# A helical minibinder against a Paenibacillus S-Ena type endospore appendage

The starting design is a 69-residue minibinder that lays two helices and a loop against the strands and loops of its target, an S-Ena type endospore appendage protein from Paenibacillus.

Target sequence: MNTRLAETTICGEFHINSATITEVLTLWSASSTLNVHGTVSIYNHKQSNSSVFLNIIHNEGTCSLPVLPGNTCAFSCAGMHHIEVEIEKSLNNIASGTFGIDIYYQVLNEEEDEE

Starting design: SEEQRLINEFLEKASGIIEETRAKLGAGPKDNRPIVRKFYRQMLATAAELGMTQDQFYAALAEALKIVQ

A model of the two together, with the target as the first chain:
Amino acid sequence: MNTRLAETTICGEFHINSATITEVLTLWSASSTLNVHGTVSIYNHKQSNSSVFLNIIHNEGTCSLPVLPGNTCAFSCAGMHHIEVEIEKSLNNIASGTFGIDIYYQVLNEEEDEE
Amino acid sequence: SEEQRLINEFLEKASGIIEETRAKLGAGPKDNRPIVRKFYRQMLATAAELGMTQDQFYAALAEALKIVQ
């Protein structure tokens, strides 16, 4: 069985408000069969009035990183299958920012000349 | 400075919580989310007791996070 390494880069913005929108925002998810690894980064804009939490759910557990307004955090691991941004529940918590996800996973080659 | 004095007062008042959090994270838990959220809420409560502004809180929280990690 031959495989190759596929690479995907995903960039976007988040906007999250504890009062009017879901407190948890999914940025990316994948089927558990892909065995994805890579790096996630997130920037919380300076104008945000709250920290956010970058939550990375992976095969060996969950890592949560607080990201203060005006700061960037990044995390690398294997076996990632769910990435979310969470905000502390409060009347007036609002945050926005950007994120980058640079991931790798193996795919099967379609043709093989040799057995 | 007055900002540094307030940060020091925050860190002193929260020192037990900060040390407890560092120990729990240092044990290498598989899921650190509950520990991080409890720590954050305790930091918010400490800032409220001291009457800190939001900007003052984030300055102090940044220092507390350096100690935890």

Binder residues K30 to R33, where the loop enters helix 2, follow the target strand from T62 to S64. Further along, helix 2 covers target F53 and offers arginines to target E86 and E88. Helix 3 meets target N49 to S51, P66, L68 and P69.

Structures and outcomes alike are computed: a prediction, not an assay, decides each comparison. Each round begins from the running best, and substitutions carry forward only where stated.

## The faces of helices 2 and 3

Round 1 changes L to S at position 61, where the leucine rests against target L68. The variant is likely on par with the running best as a binder. Serine still reaches target L68, although binder Y58 no longer does, so leucine's bulk appears dispensable.

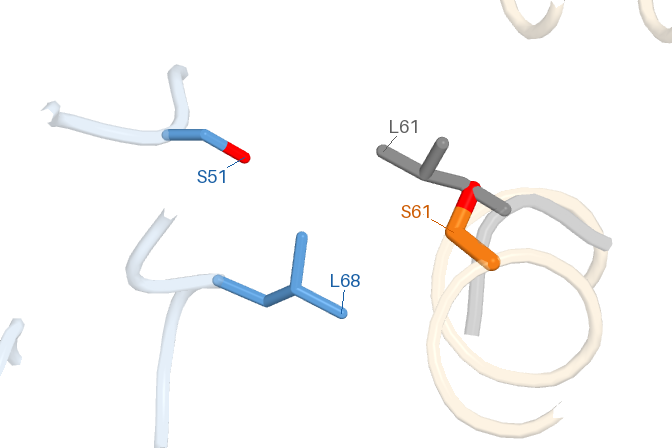
L to S at position 61, with the old side chain gray, the new one orange and target S51 and L68 blue. Throughout, dashed lines are the polar contacts of just the one model drawn; only those that persist from model to model count as bonds in the text.

Round 2 changes R to H at position 37 and R to P at position 41. Both arginines form salt bridges with target E88, and R37 also pairs with target E86 and touches target F53. Predicted affinity stands far below that of the running best. No reliable pose emerges. Lost charge pairing and a proline within helix 2 are both plausible causes.

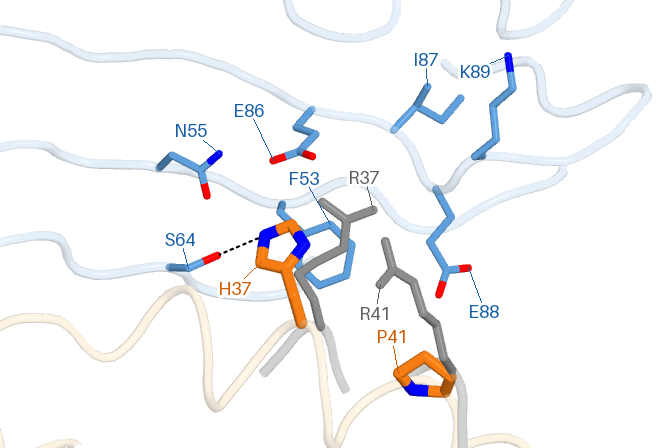
R to H at position 37 and R to P at position 41, near target F53, E86 and E88.

Round 3 changes Q to W at position 54 and A to Y at position 62. The glutamine hydrogen-bonds to the backbone of target N49, while the alanine only grazes target L68. If these go ahead, the running best is expected to remain the better binder. The tryptophan finds no lasting contact and the tyrosine merely brushes target L68 and N71, so the rings seem to offer little for the lost bond.

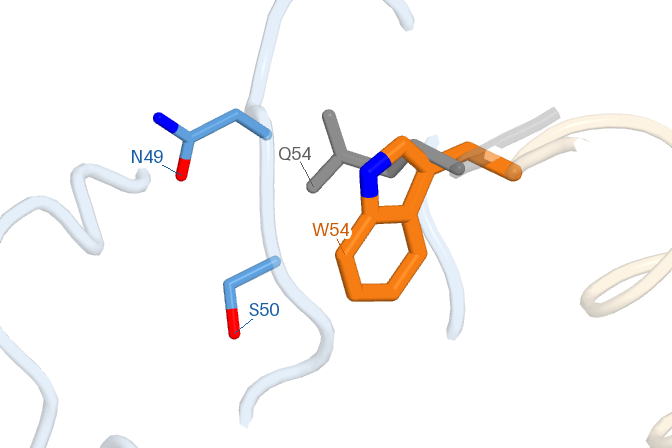
Q to W at position 54, beside target N49 and S50.

Round 4 changes L to M at position 61, the contact with target L68. The variant is likely a better binder than the running best and is carried forward. Methionine touches the same residue, so the contacts do not explain the gain, though its flexible chain may settle more comfortably.

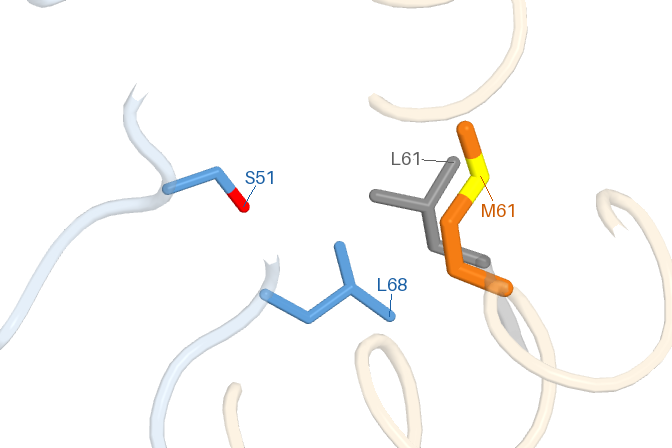
L to M at position 61, with target S51 and L68.

Round 5 changes M to I at position 61, again opposite target L68. Predicted affinity stands level with that of the running best, and methionine stays. Isoleucine keeps the contact, suggesting that this spot accepts more than one hydrophobic shape.

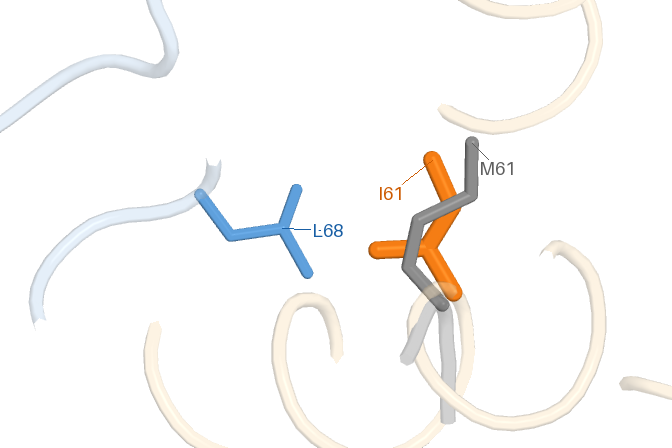
M to I at position 61, with target L68.

## The loop and the start of helix 2

Round 6 changes K to E at position 30 and D to V at position 31. The lysine's backbone bonds to that of target T62, which the aspartate also touches. With these substitutions, the running best is predicted to remain by far the better binder. The variant cannot be placed with confidence. Repulsion from target E60 or an altered loop shape could be responsible.

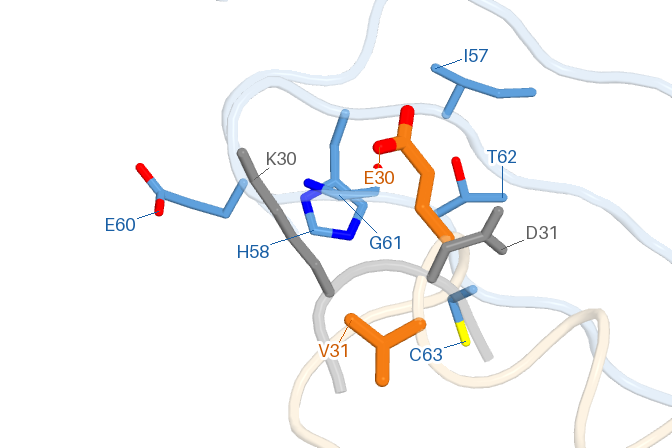
K to E at position 30 and D to V at position 31, laid onto the earlier pose near target H58, E60 and T62.

Round 7 changes D to M at position 31 and N to Q at position 32. The aspartate leans on target T62. The asparagine pairs backbones with that residue, touches target C63 and hydrogen-bonds to the backbone of target S64. The result is likely a much poorer binder than the running best.

The pose shifts: methionine meets target C63 and L65 and pairs backbones with target S64, while glutamine hardly reaches target T62. Binder K30, R33 and V36 also lose contacts, suggesting that the loop has slipped along the strand.

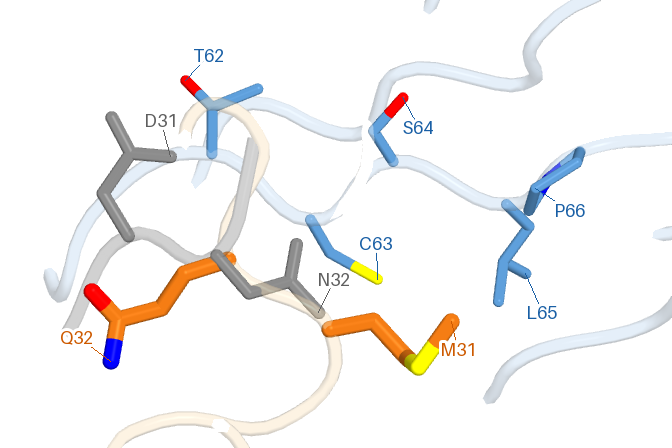
D to M at position 31 and N to Q at position 32, with the old binder laid onto the new pose along target T62 to P66.

Round 8 changes V to D at position 36, where valine nestles against target F53 and P66. Predicted affinity stands far below that of the running best. There is no dependable pose, probably because burying a charge against these nonpolar rings is costly.

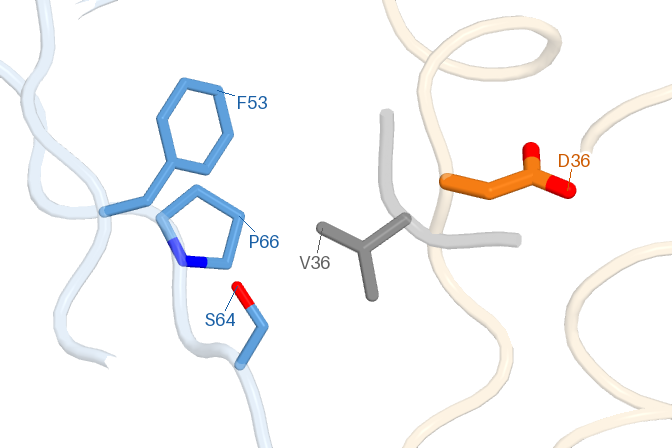
V to D at position 36, laid onto the earlier pose near target F53, S64 and P66.

Round 9 changes N to T at position 32 and R to Y at position 33. The asparagine engages target T62 to S64, and the arginine lies across target N55, T62 and S64. With this pair, the running best is predicted to be outperformed, and both substitutions carry forward.

Threonine keeps the hydrogen bonds to target T62 and S64. Tyrosine covers the arginine's patch, pairs backbones with target T62, and both touches and hydrogen-bonds to target E86. The backbone of binder K30 switches from target T62 to H58, binder D31 stops leaning on target T62, and binder R41 loses its salt bridge. Tyrosine's added bonds may outweigh the losses, but neither substitution can be credited alone.

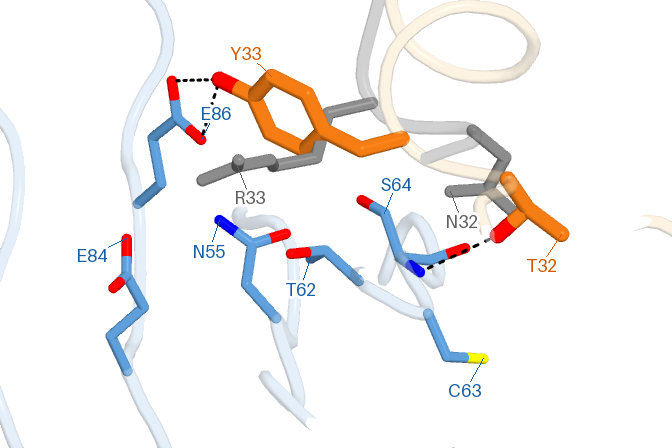
N to T at position 32 and R to Y at position 33, with target N55, T62, S64 and E86.

## The strand contacts and the helix 3 flank

Round 10 changes T to Y at position 32 and Q to N at position 54. The threonine bonds to the target backbone at T62 and S64, and the glutamine at N49. The variant is likely a much poorer binder than the running best. Tyrosine holds target T62 but not S64, binder Y33 loses its backbone bond, and the shorter asparagine scarcely reaches target N49. Either site could account for the drop.

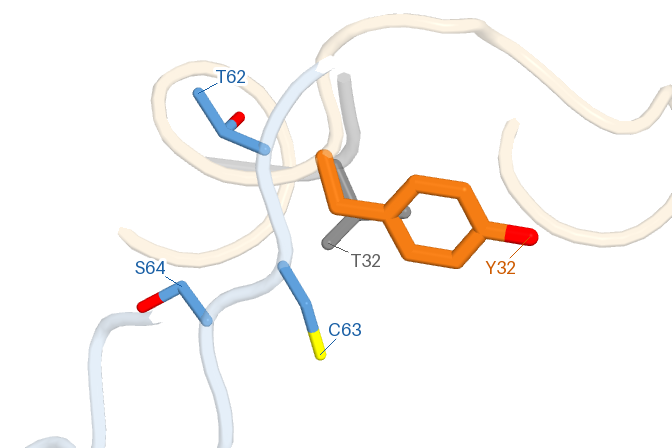
T to Y at position 32, beside target T62, C63 and S64.

Round 11 changes R to V at position 37, where arginine touches target F53 and pairs with target E86 and E88. Predicted affinity stands far below that of the running best. Valine makes no consistent contact. Binder R41 regains its bridge to target E88, but that apparently cannot replace a long, positive side chain at position 37.

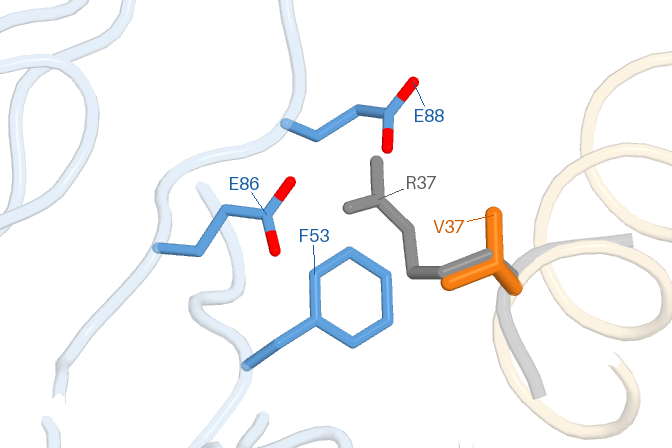
R to V at position 37, with target F53, E86 and E88.

Round 12 changes Y to Q at position 58. The tyrosine hydrogen-bonds to the target backbone at N49 and S51 and lies against target S50 and P69. If this goes ahead, the running best is expected to be matched, and tyrosine stays. Glutamine retains only target P69, so the other contacts may add little net benefit.

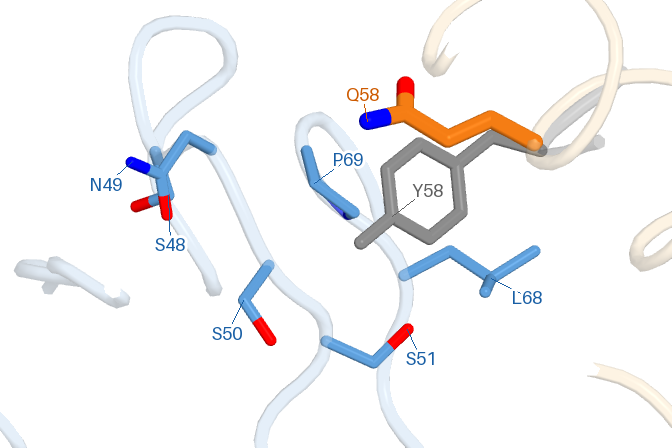
Y to Q at position 58, with target N49, S50, S51 and P69.

Round 13 changes V to Q at position 36, which now sits against target F53, S64 and P66. This is likely a much poorer binder than the running best. Its placement is uncertain, suggesting that even an uncharged polar side chain suits this snug, largely nonpolar site badly.

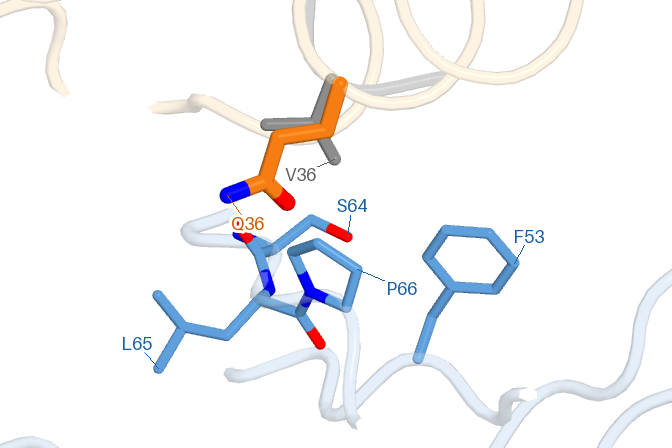
V to Q at position 36, laid onto the earlier pose near target F53, S64 and P66.

Round 14 changes Y to D at position 58 and L to K at position 65. The tyrosine meets target N49 to S51 and P69, and the leucine covers target P66 and L68. Predicted affinity stands far below that of the running best. No reliable pose is found. Since glutamine is tolerated at 58, the likelier causes are leucine's loss or new charge, at either position, beside a nonpolar patch.

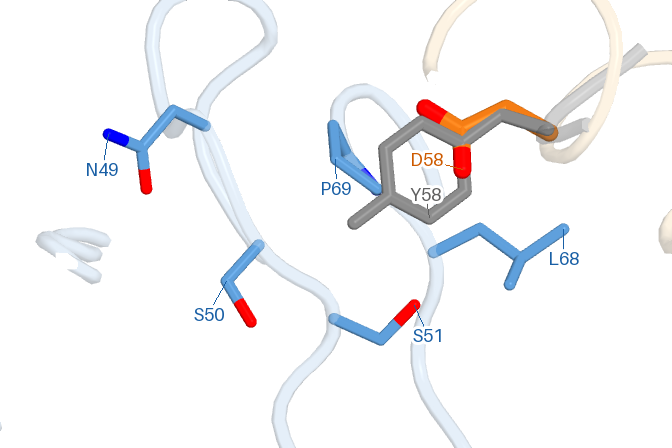
Y to D at position 58, laid onto the earlier pose near target N49, S51 and P69.

## Along target H58 to S64

Round 15 changes K to R at position 30. The lysine touches target E60, and its backbone bonds to target H58. With arginine there, the running best is expected to be matched, and lysine stays. Arginine keeps those contacts, rests against target H58 and adds a salt bridge to target E60. Surrounding water may leave that bridge worth little.

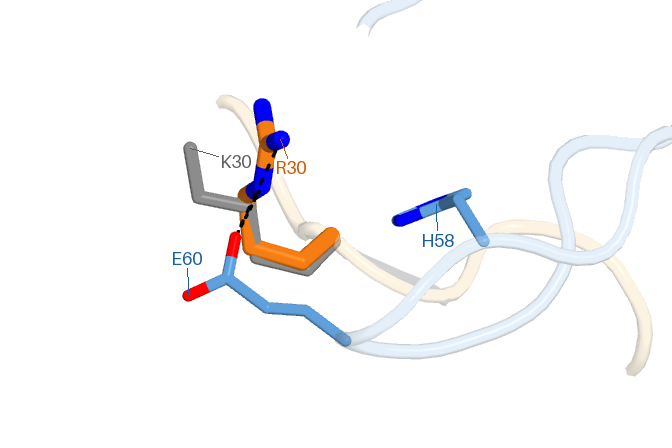
K to R at position 30, with target H58 and E60.

Round 16 changes T to L at position 32, where threonine bonds to target T62 and S64. The variant is likely a poorer binder than the running best. Leucine keeps the backbone pairing and touches target T62 and C63, but the bond to target S64 disappears, as does binder Y33's backbone bond. Nonpolar contact seems an inadequate replacement for hydrogen bonding here.

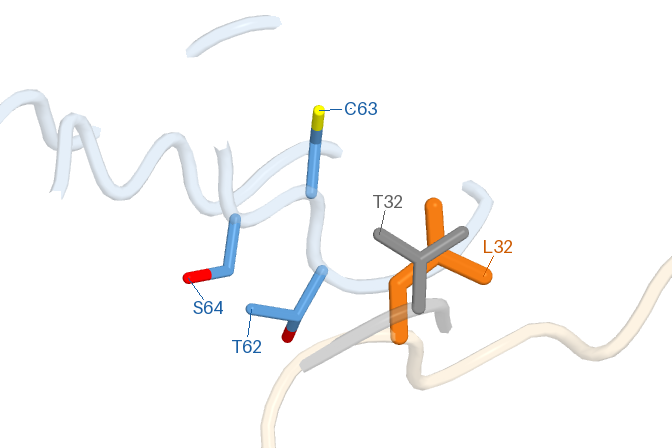
T to L at position 32, beside target T62, C63 and S64.

## Around target F53, P66 and L68

Round 17 changes L to W at position 44, where leucine only skims target E88. Predicted affinity stands far below that of the running best. The binder adopts a different pose, with tryptophan against target F53, P66 and L68. The large ring appears to claim the patch otherwise covered by binder V36, M61 and L65.

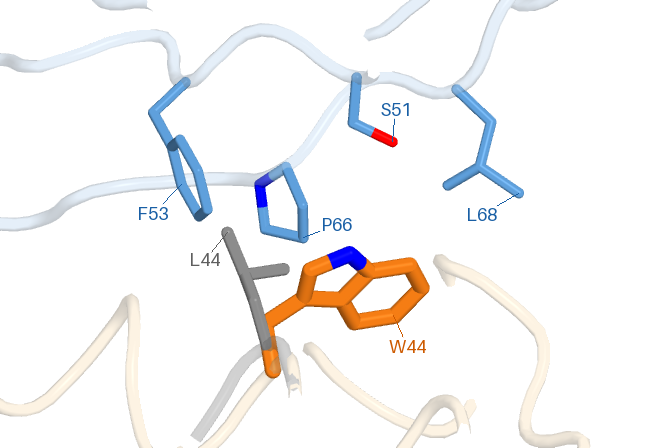
L to W at position 44, with the old binder laid onto the new pose near target F53, P66 and L68.

Round 18 changes M to P at position 61, where methionine rests on target L68. If this goes ahead, the running best is predicted to remain much the better binder. Proline has no stable contact, although binder V68 reaches target P66 and binder R41 pairs with target E88. Given the earlier tolerance of serine, distortion of helix 3 is a likelier cause than reduced size.

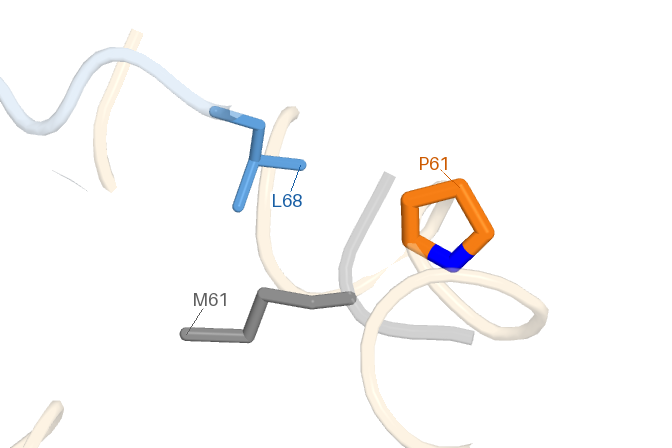
M to P at position 61, with target L68.

Round 19 changes V to R at position 36 and R to H at position 37. The valine contacts target F53, S64 and P66, and the arginine contacts target F53, E86 and E88. The variant is likely a much poorer binder than the running best. No trustworthy pose results. Both substitutions may hurt, one crowding a nonpolar site with charge and the other giving up salt bridges.

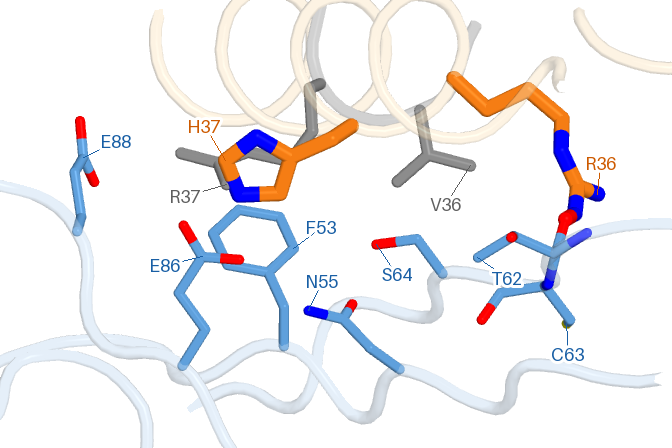
V to R at position 36 and R to H at position 37, near target F53, S64, E86 and E88.

## The whole interface

The overall best comes from round 9 and is predicted to bind better than the starting design, with a confidently modelled interface. It carries N to T at position 32, R to Y at position 33 and L to M at position 61.

Final design: SEEQRLINEFLEKASGIIEETRAKLGAGPKDTYPIVRKFYRQMLATAAELGMTQDQFYAAMAEALKIVQ

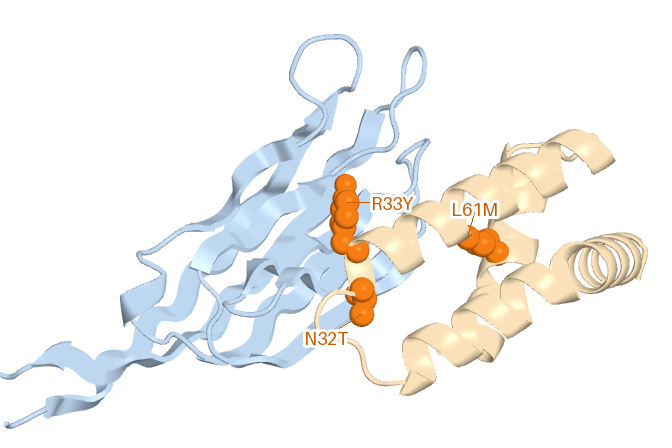
The whole final complex, with the target pale blue, the binder pale orange and the side chains that differ from the start as orange spheres.

The predictions favor a binder anchored by helix 2. Position 36 needs a compact hydrophobic side chain against target F53 and P66, and position 37 a long, positive one reaching target E86 and E88. Along target T62 to S64, they favor a small hydrogen-bonding residue at 32 together with tyrosine at 33. Binder Y40 also contacts target S51, F53 and E88, but its importance is untested.

On helix 3, the predictions favor methionine or isoleucine at 61 against target L68, with leucine retained at 65. Tyrosine or glutamine serves at 58, as does lysine or arginine at loop position 30.

They disfavor polar or charged residues at 36, shorter ones at 37, leucine at 32, tryptophan at 44 and proline within the contact helices. Paired substitutions also counsel caution about replacing binder D31 or Q54, or placing charge beside target P66 to P69. Throughout, preserving the pose and matching the local chemistry appear to matter more than simply adding contacts.